A minibinder for a Planctomycetaceae carboxypeptidase regulatory-like domain-containing protein

Target sequence: MITKIVSIKSSFSCFYSIRYSLFLGLVLLSCVGCSGAKDDPRGKRFSVSGLVYYDGDPIASARILFISETSEGKVKSAGIVREGIYQIPEKGGPVAGKARVEIYPTYPEMEEIAQLQAEAKKTGKPFVDPSSVKIPAAYNKNSKLTAKITKDGKNTFEFKIDSKSP

Starting binder: EEDYDLEYIIKVLEQRAQFVINEDEEKKVKKYFKKVFKNIKDKKQKKKLKKFYKKMLKEFEEFR

A model of the two together, with the target as the first chain:
């Protein structure tokens, strides 16, 4: 009786690594339903999008505000900037006209900040601000950034932050 | 009198309040404010926080 151990698998695969597809599939396209125009006493809202740079590079993480004054009150629209890109949809977007723009860093959750402060105290090391970046007051508290939102335009705005500004 | 760097926490809270655009975020910010307010014993700091909180509530109404 001959029982043989079988050793037959020699598997060998090519070593390719690196495959670049571009993606980016830039988006596309899910069909979204039409937005219903609602009677907003402060006016129709519009989408806005664009880019934010920090010392020449796309900013990794930030928050952006568009603030407009109207006869019916102030309109504030907020977006998240990730890897330099922001987009605020029509729902919640700014009204037509001139808007003040303010750009802020992002912060971790408050519980995490408290934990980081406690750890710094325990180890005797200084607390390091965990915000995403340091954005000068010239781009938020003292902002002179503006955007003019138009009914017929694409409403795309680019902002460049210089970390050395006051 | 407390373990927090209160000035930093107020800065973060102020910025979070500026970006409240729904009821879930509003509830989180209010809850955190109450936690901070409860732990502060200095009357000057409590007054500053209370003034900030009133301003914050007005801003929440403006985004609605």
């Amino acid at each position: 009786m001959i029982t043989k151990i079988v050793s037959i698998k020699s598997s060998f695969s090519c070593f390719y690594s690196i495959r670049y597809s571009l993606f980016l599939g830039l988006v596309l396209l899910s069909c979204v339903g039409c937005s219903g125009a609602k009677d907003d006493p402060r006016g129709k809202r519009f989408s806005v999008s664009g880019l934010v740079y920090y010392d020449g590079d796309p900013i990794a993480s930030a928050r952006i505000l568009f603030i407009s004054e109207t006869s019916e009150g102030k309109v504030k629209s907020a977006g998240i900037v990730r890897e330099g890109i922001y987009q605020i949809p029509e729902k919640g977007g700014p009204v037509a006209g001139k808007a003040r723009v303010e750009i802020y860093p992002t912060y971790p959750e408050m519980e995490e900040i408290a934990q980081l402060q406690a750890e710094a105290k325990k180890t005797g090391k200084p607390f390091v601000d965990p915000s995403s970046v340091k954005i000068p007051a010239a781009y938020n508290k003292n902002s002179k950034l503006t955007a003019k939102i138009t009914k017929d335009g694409k409403n795309t705005f680019e902002f460049k932050i210089d970390s050395k500004s006051p | 009198e407390e373990d927090y760097d209160l000035e930093y926490i107020i800065k973060v809270l102020e910025q979070r309040a500026q970006f409240v655009i729904n009821e879930d975020e509003e509830k989180k910010v209010k809850k955190y404010f109450k936690k901070v307010f409860k732990n502060i014993k200095d009357k000057k700091q409590k007054k500053k926080l209370k003034k900030f909180y009133k301003k914050m509530l007005k801003e929440f109404e403006e985004f609605r």

All structures and binding outcomes here are computed predictions, not measurements.

The edit L13K is predicted to hurt binding severely. Leu13, in the binder's first helix, rests against target Met110. The variant cannot be placed reliably, perhaps because a charged lysine suits this nonpolar contact poorly. The starting design remains the baseline.

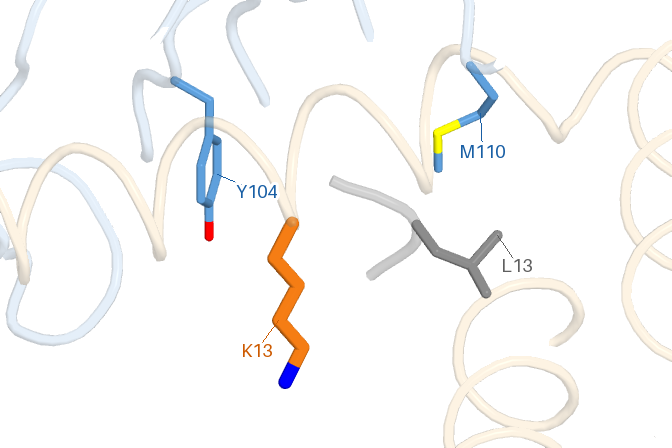
L13K is overlaid on the earlier design's pose, with the old side chain gray, the new one orange, and target Tyr104 and Met110 blue. In every panel, a dashed line is a polar contact in that particular model; only those that persist from model to model count as bonds in the text.

The L13F+R16Y+F19L variant's modelled grip is looser than before. In the baseline's first helix, Leu13 meets target Met110, Arg16 pairs with target Glu109, and Phe19 covers a patch around target Leu65 and Tyr104. The new pose is uncertain, no single edit can be blamed, and all are dropped.

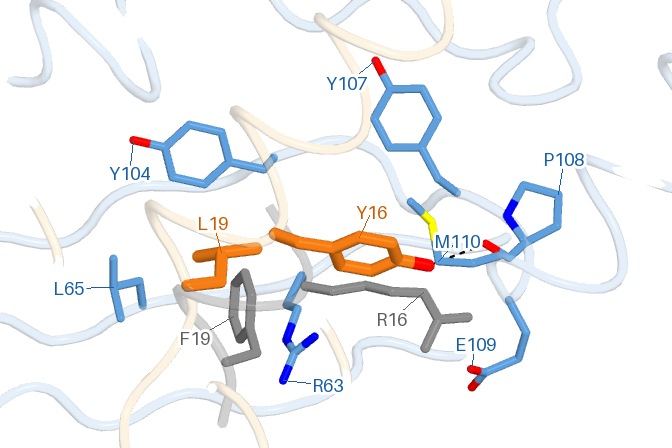
F19L+R16Y is shown with target Arg63, Leu65, Tyr104 and Glu109.

What D5L+Q15Y does is reduce predicted binding. Binder Asp5, in the opening loop, only grazes target Gln117, while first-helix Gln15 lies against target Tyr104 and Tyr107. A bulky tyrosine may crowd those rings, but there is no dependable pose to confirm this. The baseline stands.

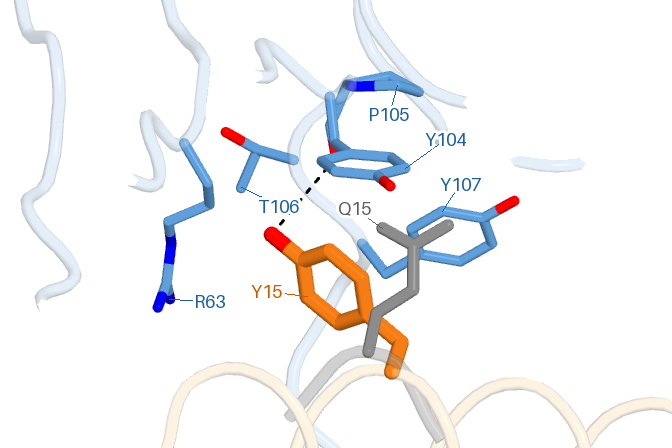
Q15Y is shown with target Tyr104, Pro105 and Tyr107.

The binder is changed by L13W+Y32F+E59D, and computed binding is impaired. Binder Leu13 and second-helix Tyr32 both touch target Met110, whereas third-helix Glu59 has no stable partner. Tryptophan may be too large beside the methionine, though the combined edits and uncertain pose leave this open. None is kept.

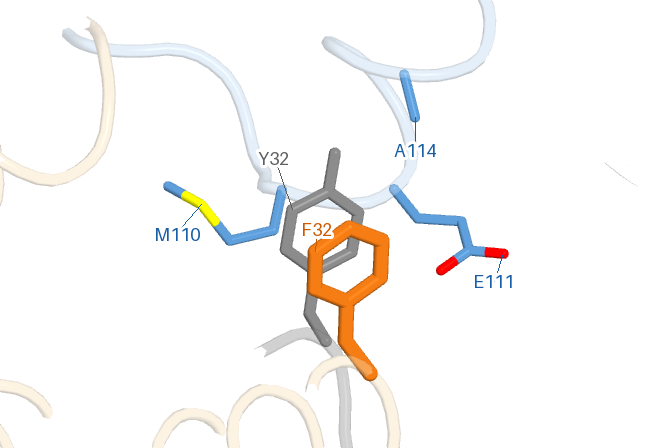
Y32F is shown with target Met110, Glu111 and Ala114.

The verdict on E62L is reduced predicted binding. Glu62, in the binder's third helix, only brushes target Arg42 and Lys74, so direct contacts explain little. Leucine may forfeit a longer-range attraction to these positive residues. The variant has no reliable pose and is set aside.

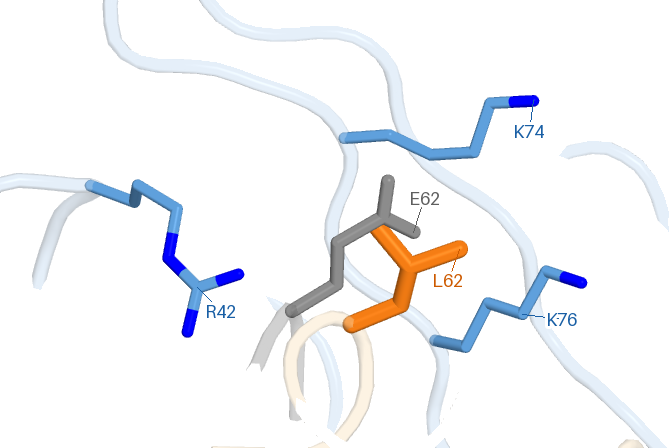
E62L is shown with target Arg42, Lys74 and Lys76.

Q18R is predicted to help binding greatly. First-helix Gln18 hydrogen-bonds to target Tyr104 and, through its backbone, to target Lys76. Arginine keeps the backbone bond, lies against target Leu65 and Tyr104, and forms a salt bridge with target Glu102. Its reach and charge apparently outweigh repulsion from nearby target Arg100. Elsewhere, binder Glu62 gains a salt bridge to target Lys74, while binder Lys11 loses one to target Asp129. This variant becomes the baseline.

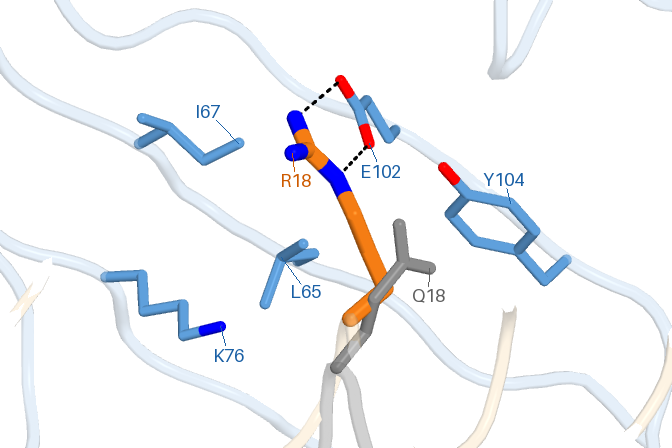
Q18R is shown with target Leu65, Lys76, Glu102 and Tyr104.

The R18Q+Y32K variant's modelled grip is far looser. Restoring glutamine removes the bridge to target Glu102, while binder residue 32 trades contact with target Met110 for a bridge to Glu109. Undoing the previous gain could alone explain the loss, so the lysine's effect is unclear. The baseline keeps Arg18 and Tyr32.

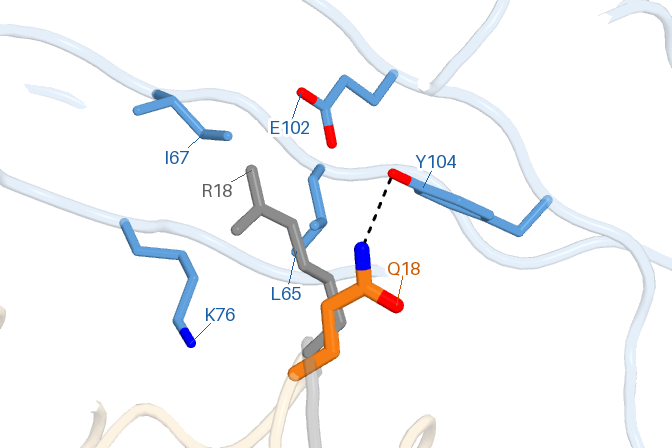
R18Q is shown with target Leu65, Lys76, Glu102 and Tyr104.

What R18E+I21V+F63M does is sharply reduce predicted binding. Binder Glu18 pairs with target Lys76 instead of Glu102. Val21, in the loop after the first helix, gains packing, but third-helix Met63 loses phenylalanine's contacts with target Ile67 and Lys74. The charge reversal is a plausible cause, though not isolated, and the variant is dropped.

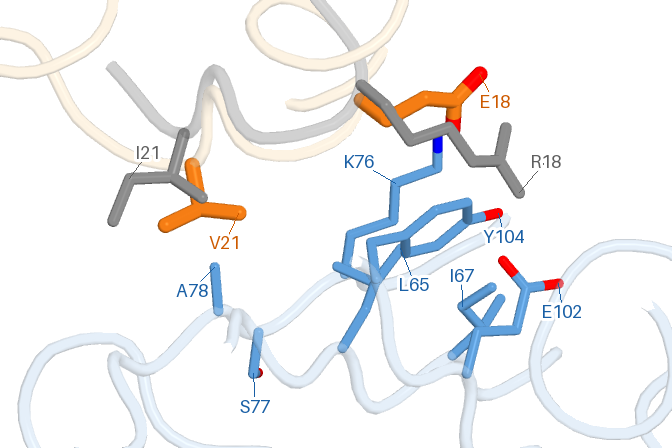
R18E+I21V is shown with target Lys76, Ser77, Ala78 and Glu102.

The binder is changed by K11I+F19R, and a large impairment in computed binding follows. First-helix residue 11 loses touch with target Tyr107. Binder Arg19 gives up phenylalanine's contacts with target Ile64, Leu65 and Ala78 and brings positive charge beside target Arg63. Lost packing and repulsion probably both contribute. Neither edit is kept.

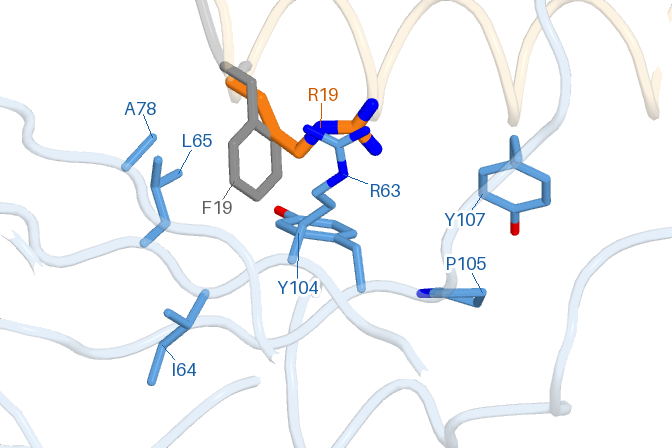
F19R is shown with target Arg63, Leu65, Ala78 and Tyr104.

The verdict on R16E+F63Y is improved predicted binding. Binder Arg16 pairs with target Glu109 but sits near target Arg63. Glutamate pairs with Arg63 instead, turning a likely repulsion into attraction. Binder Tyr63 loses phenylalanine's packing and merely skims target Arg42, while binder Lys11 regains its bridge to target Asp129. The new charge pairs may explain the gain, but neither edit is tested alone. Both enter the baseline.

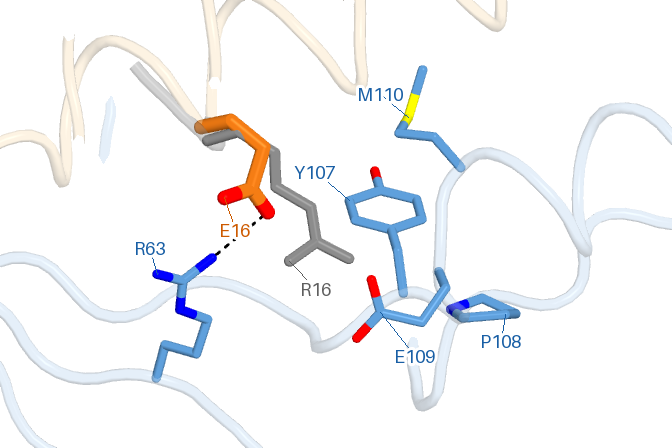
R16E is shown with target Arg63, Pro108 and Glu109.

D5G+Y63W is predicted neither to help nor to hurt binding appreciably. Binder Gly5 loses aspartate's packing and backbone hydrogen bond with target Gln117, and binder Trp63, like tyrosine, hardly reaches target Arg42. The pose shifts, moving binder Tyr4 from target Phe127 toward Gln117, Ala120 and Lys121, which may compensate. The baseline stands.

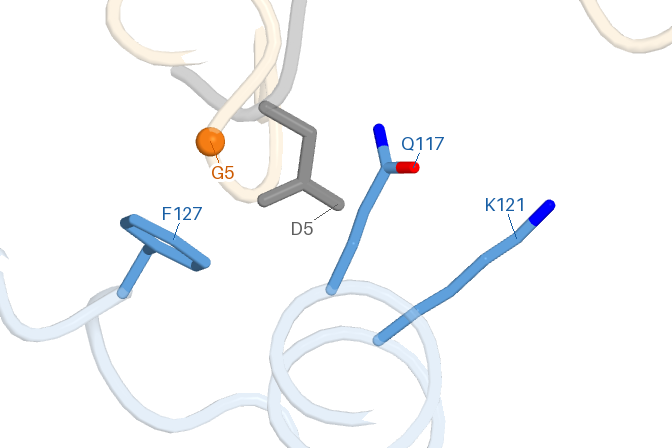
D5G is shown with target Gln117, Lys121 and Phe127.

The Q15F+Y32M variant's modelled grip is looser than the baseline's. Binder Phe15 still lies against target Tyr104 and Tyr107 but lacks glutamine's hydrogen bond to the backbone of target Pro105. Binder Met32 loses tyrosine's contact with target Met110. Either change could be responsible, and both are discarded.

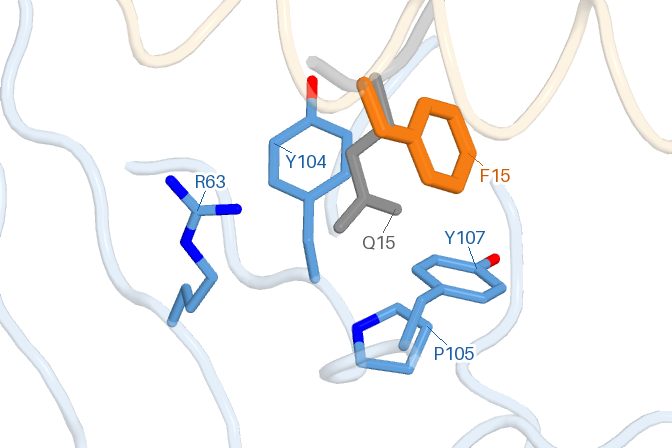
Q15F is shown with target Tyr104, Pro105 and Tyr107.

What E14K+F19L+I21V does is boost predicted binding. First-helix residue 14 has no lasting target contact before or after. Binder Leu19 keeps target Arg63, Leu65 and Tyr104 but releases Ile64 and Ala78, while binder Val21 adds target Ser77 and Ala78 to isoleucine's contact with Lys76. The smaller side chains may fit well together, since each also appears without the other in a poorer variant, but no edit earns individual credit. All three join the baseline.

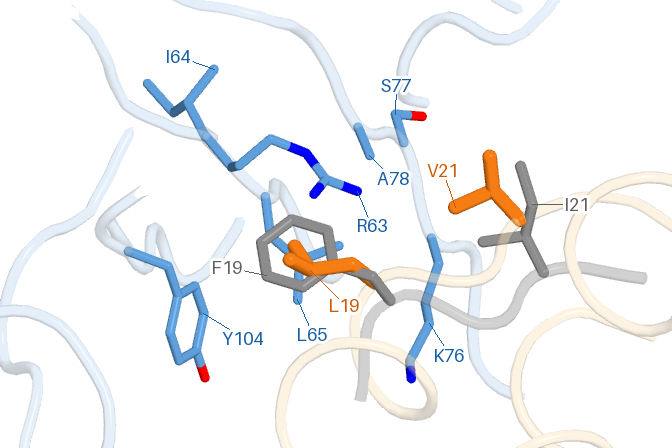
F19L+I21V is shown with target Leu65, Lys76, Ser77, Ala78 and Tyr104.

The binder is changed by E59S, and computed binding is impaired. In this baseline, binder Glu59 forms a salt bridge with target Lys76. Serine, short and neutral, finds no steady partner, which suggests that the charge pair matters. Glu59 stays.

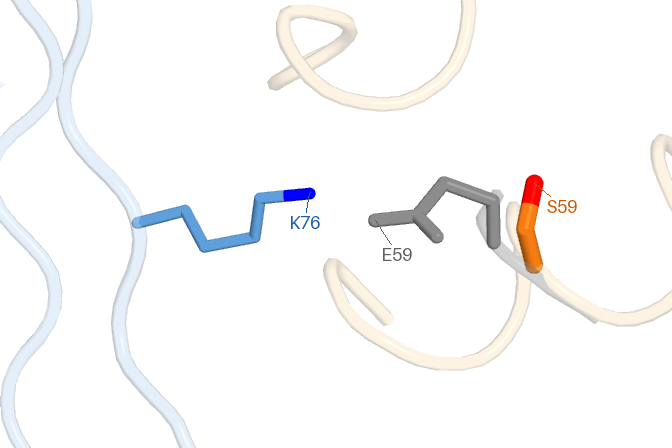
E59S is shown with target Lys76.

The verdict on Q15I+K35H is essentially unchanged predicted binding. Binder Ile15 keeps contact with target Tyr104 and Tyr107 without the hydrogen bond to Pro105, and second-helix His35 loses lysine's bridge to target Glu111. These polar links may be dispensable, or offset by new packing elsewhere, such as binder Arg18 against target Leu65. The edits are not retained.

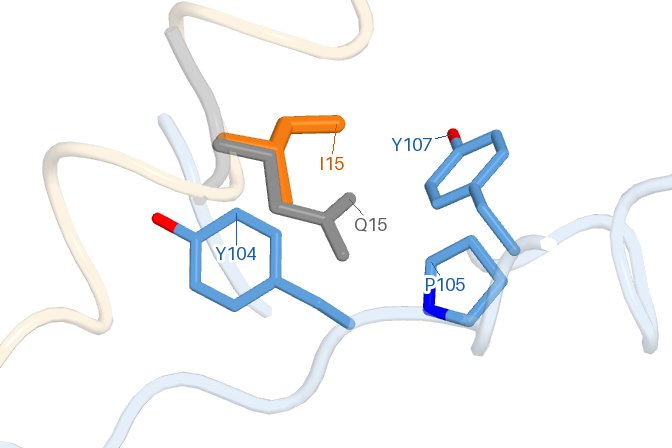
Q15I is shown with target Tyr104, Pro105 and Tyr107.

D3F+Y32F is predicted to do binding little good or harm. Residue 3, in the binder's opening loop, only grazes target Lys121 in either form. Binder Phe32 loses tyrosine's hydrogen bond to target Glu109 but rests against Met110 and Glu111, suggesting that the ring matters more than the hydroxyl. The baseline stands.

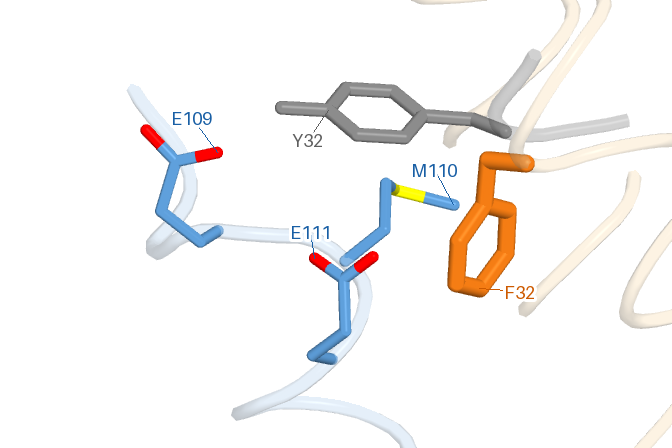
Y32F is shown with target Glu109, Met110 and Glu111.

The best design carries E14K+R16E+Q18R+F19L+I21V+F63Y. Its interface is modelled with confidence, and its predicted binding is far better than the starting design's.

Final binder: EEDYDLEYIIKVLKQEARLVVNEDEEKKVKKYFKKVFKNIKDKKQKKKLKKFYKKMLKEFEEYR

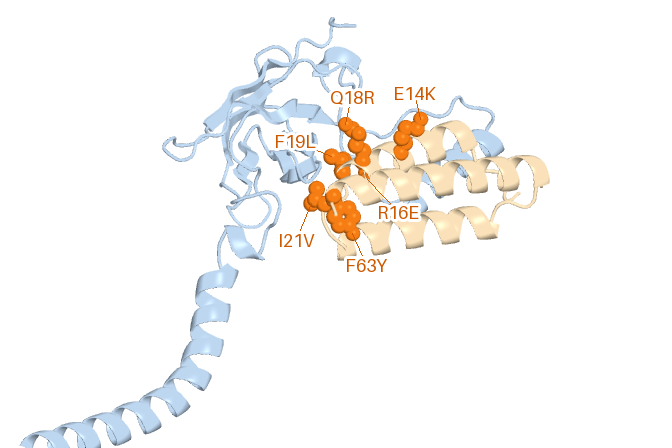
The final complex is shown with the target pale blue, the binder pale orange, and side chains that differ from the start as orange spheres.

The predictions favor a binder whose first helix combines nonpolar packing with charges matched to their immediate neighbors. Binder Tyr8, Ile9, Val12 and Leu13 cover the target surface around Tyr107, Met110 and Ile113, supported by an aromatic ring at position 32. The clearest preference is for arginine at binder position 18, reaching target Glu102. Combined edits also support glutamate at 16, facing target Arg63, and modest nonpolar side chains at 19 and 21, over target Leu65 and Ala78. Glutamates at binder positions 59 and 62 suit target Lys74 and Lys76.

The predictions argue against lysine at binder position 13 and against removing the negative charge at 59 or 62. With less certainty, because the edits come in groups, they also disfavor aromatic bulk at 13 or 15, negative charge at 18, positive charge at 19, and loss of the ring at 32.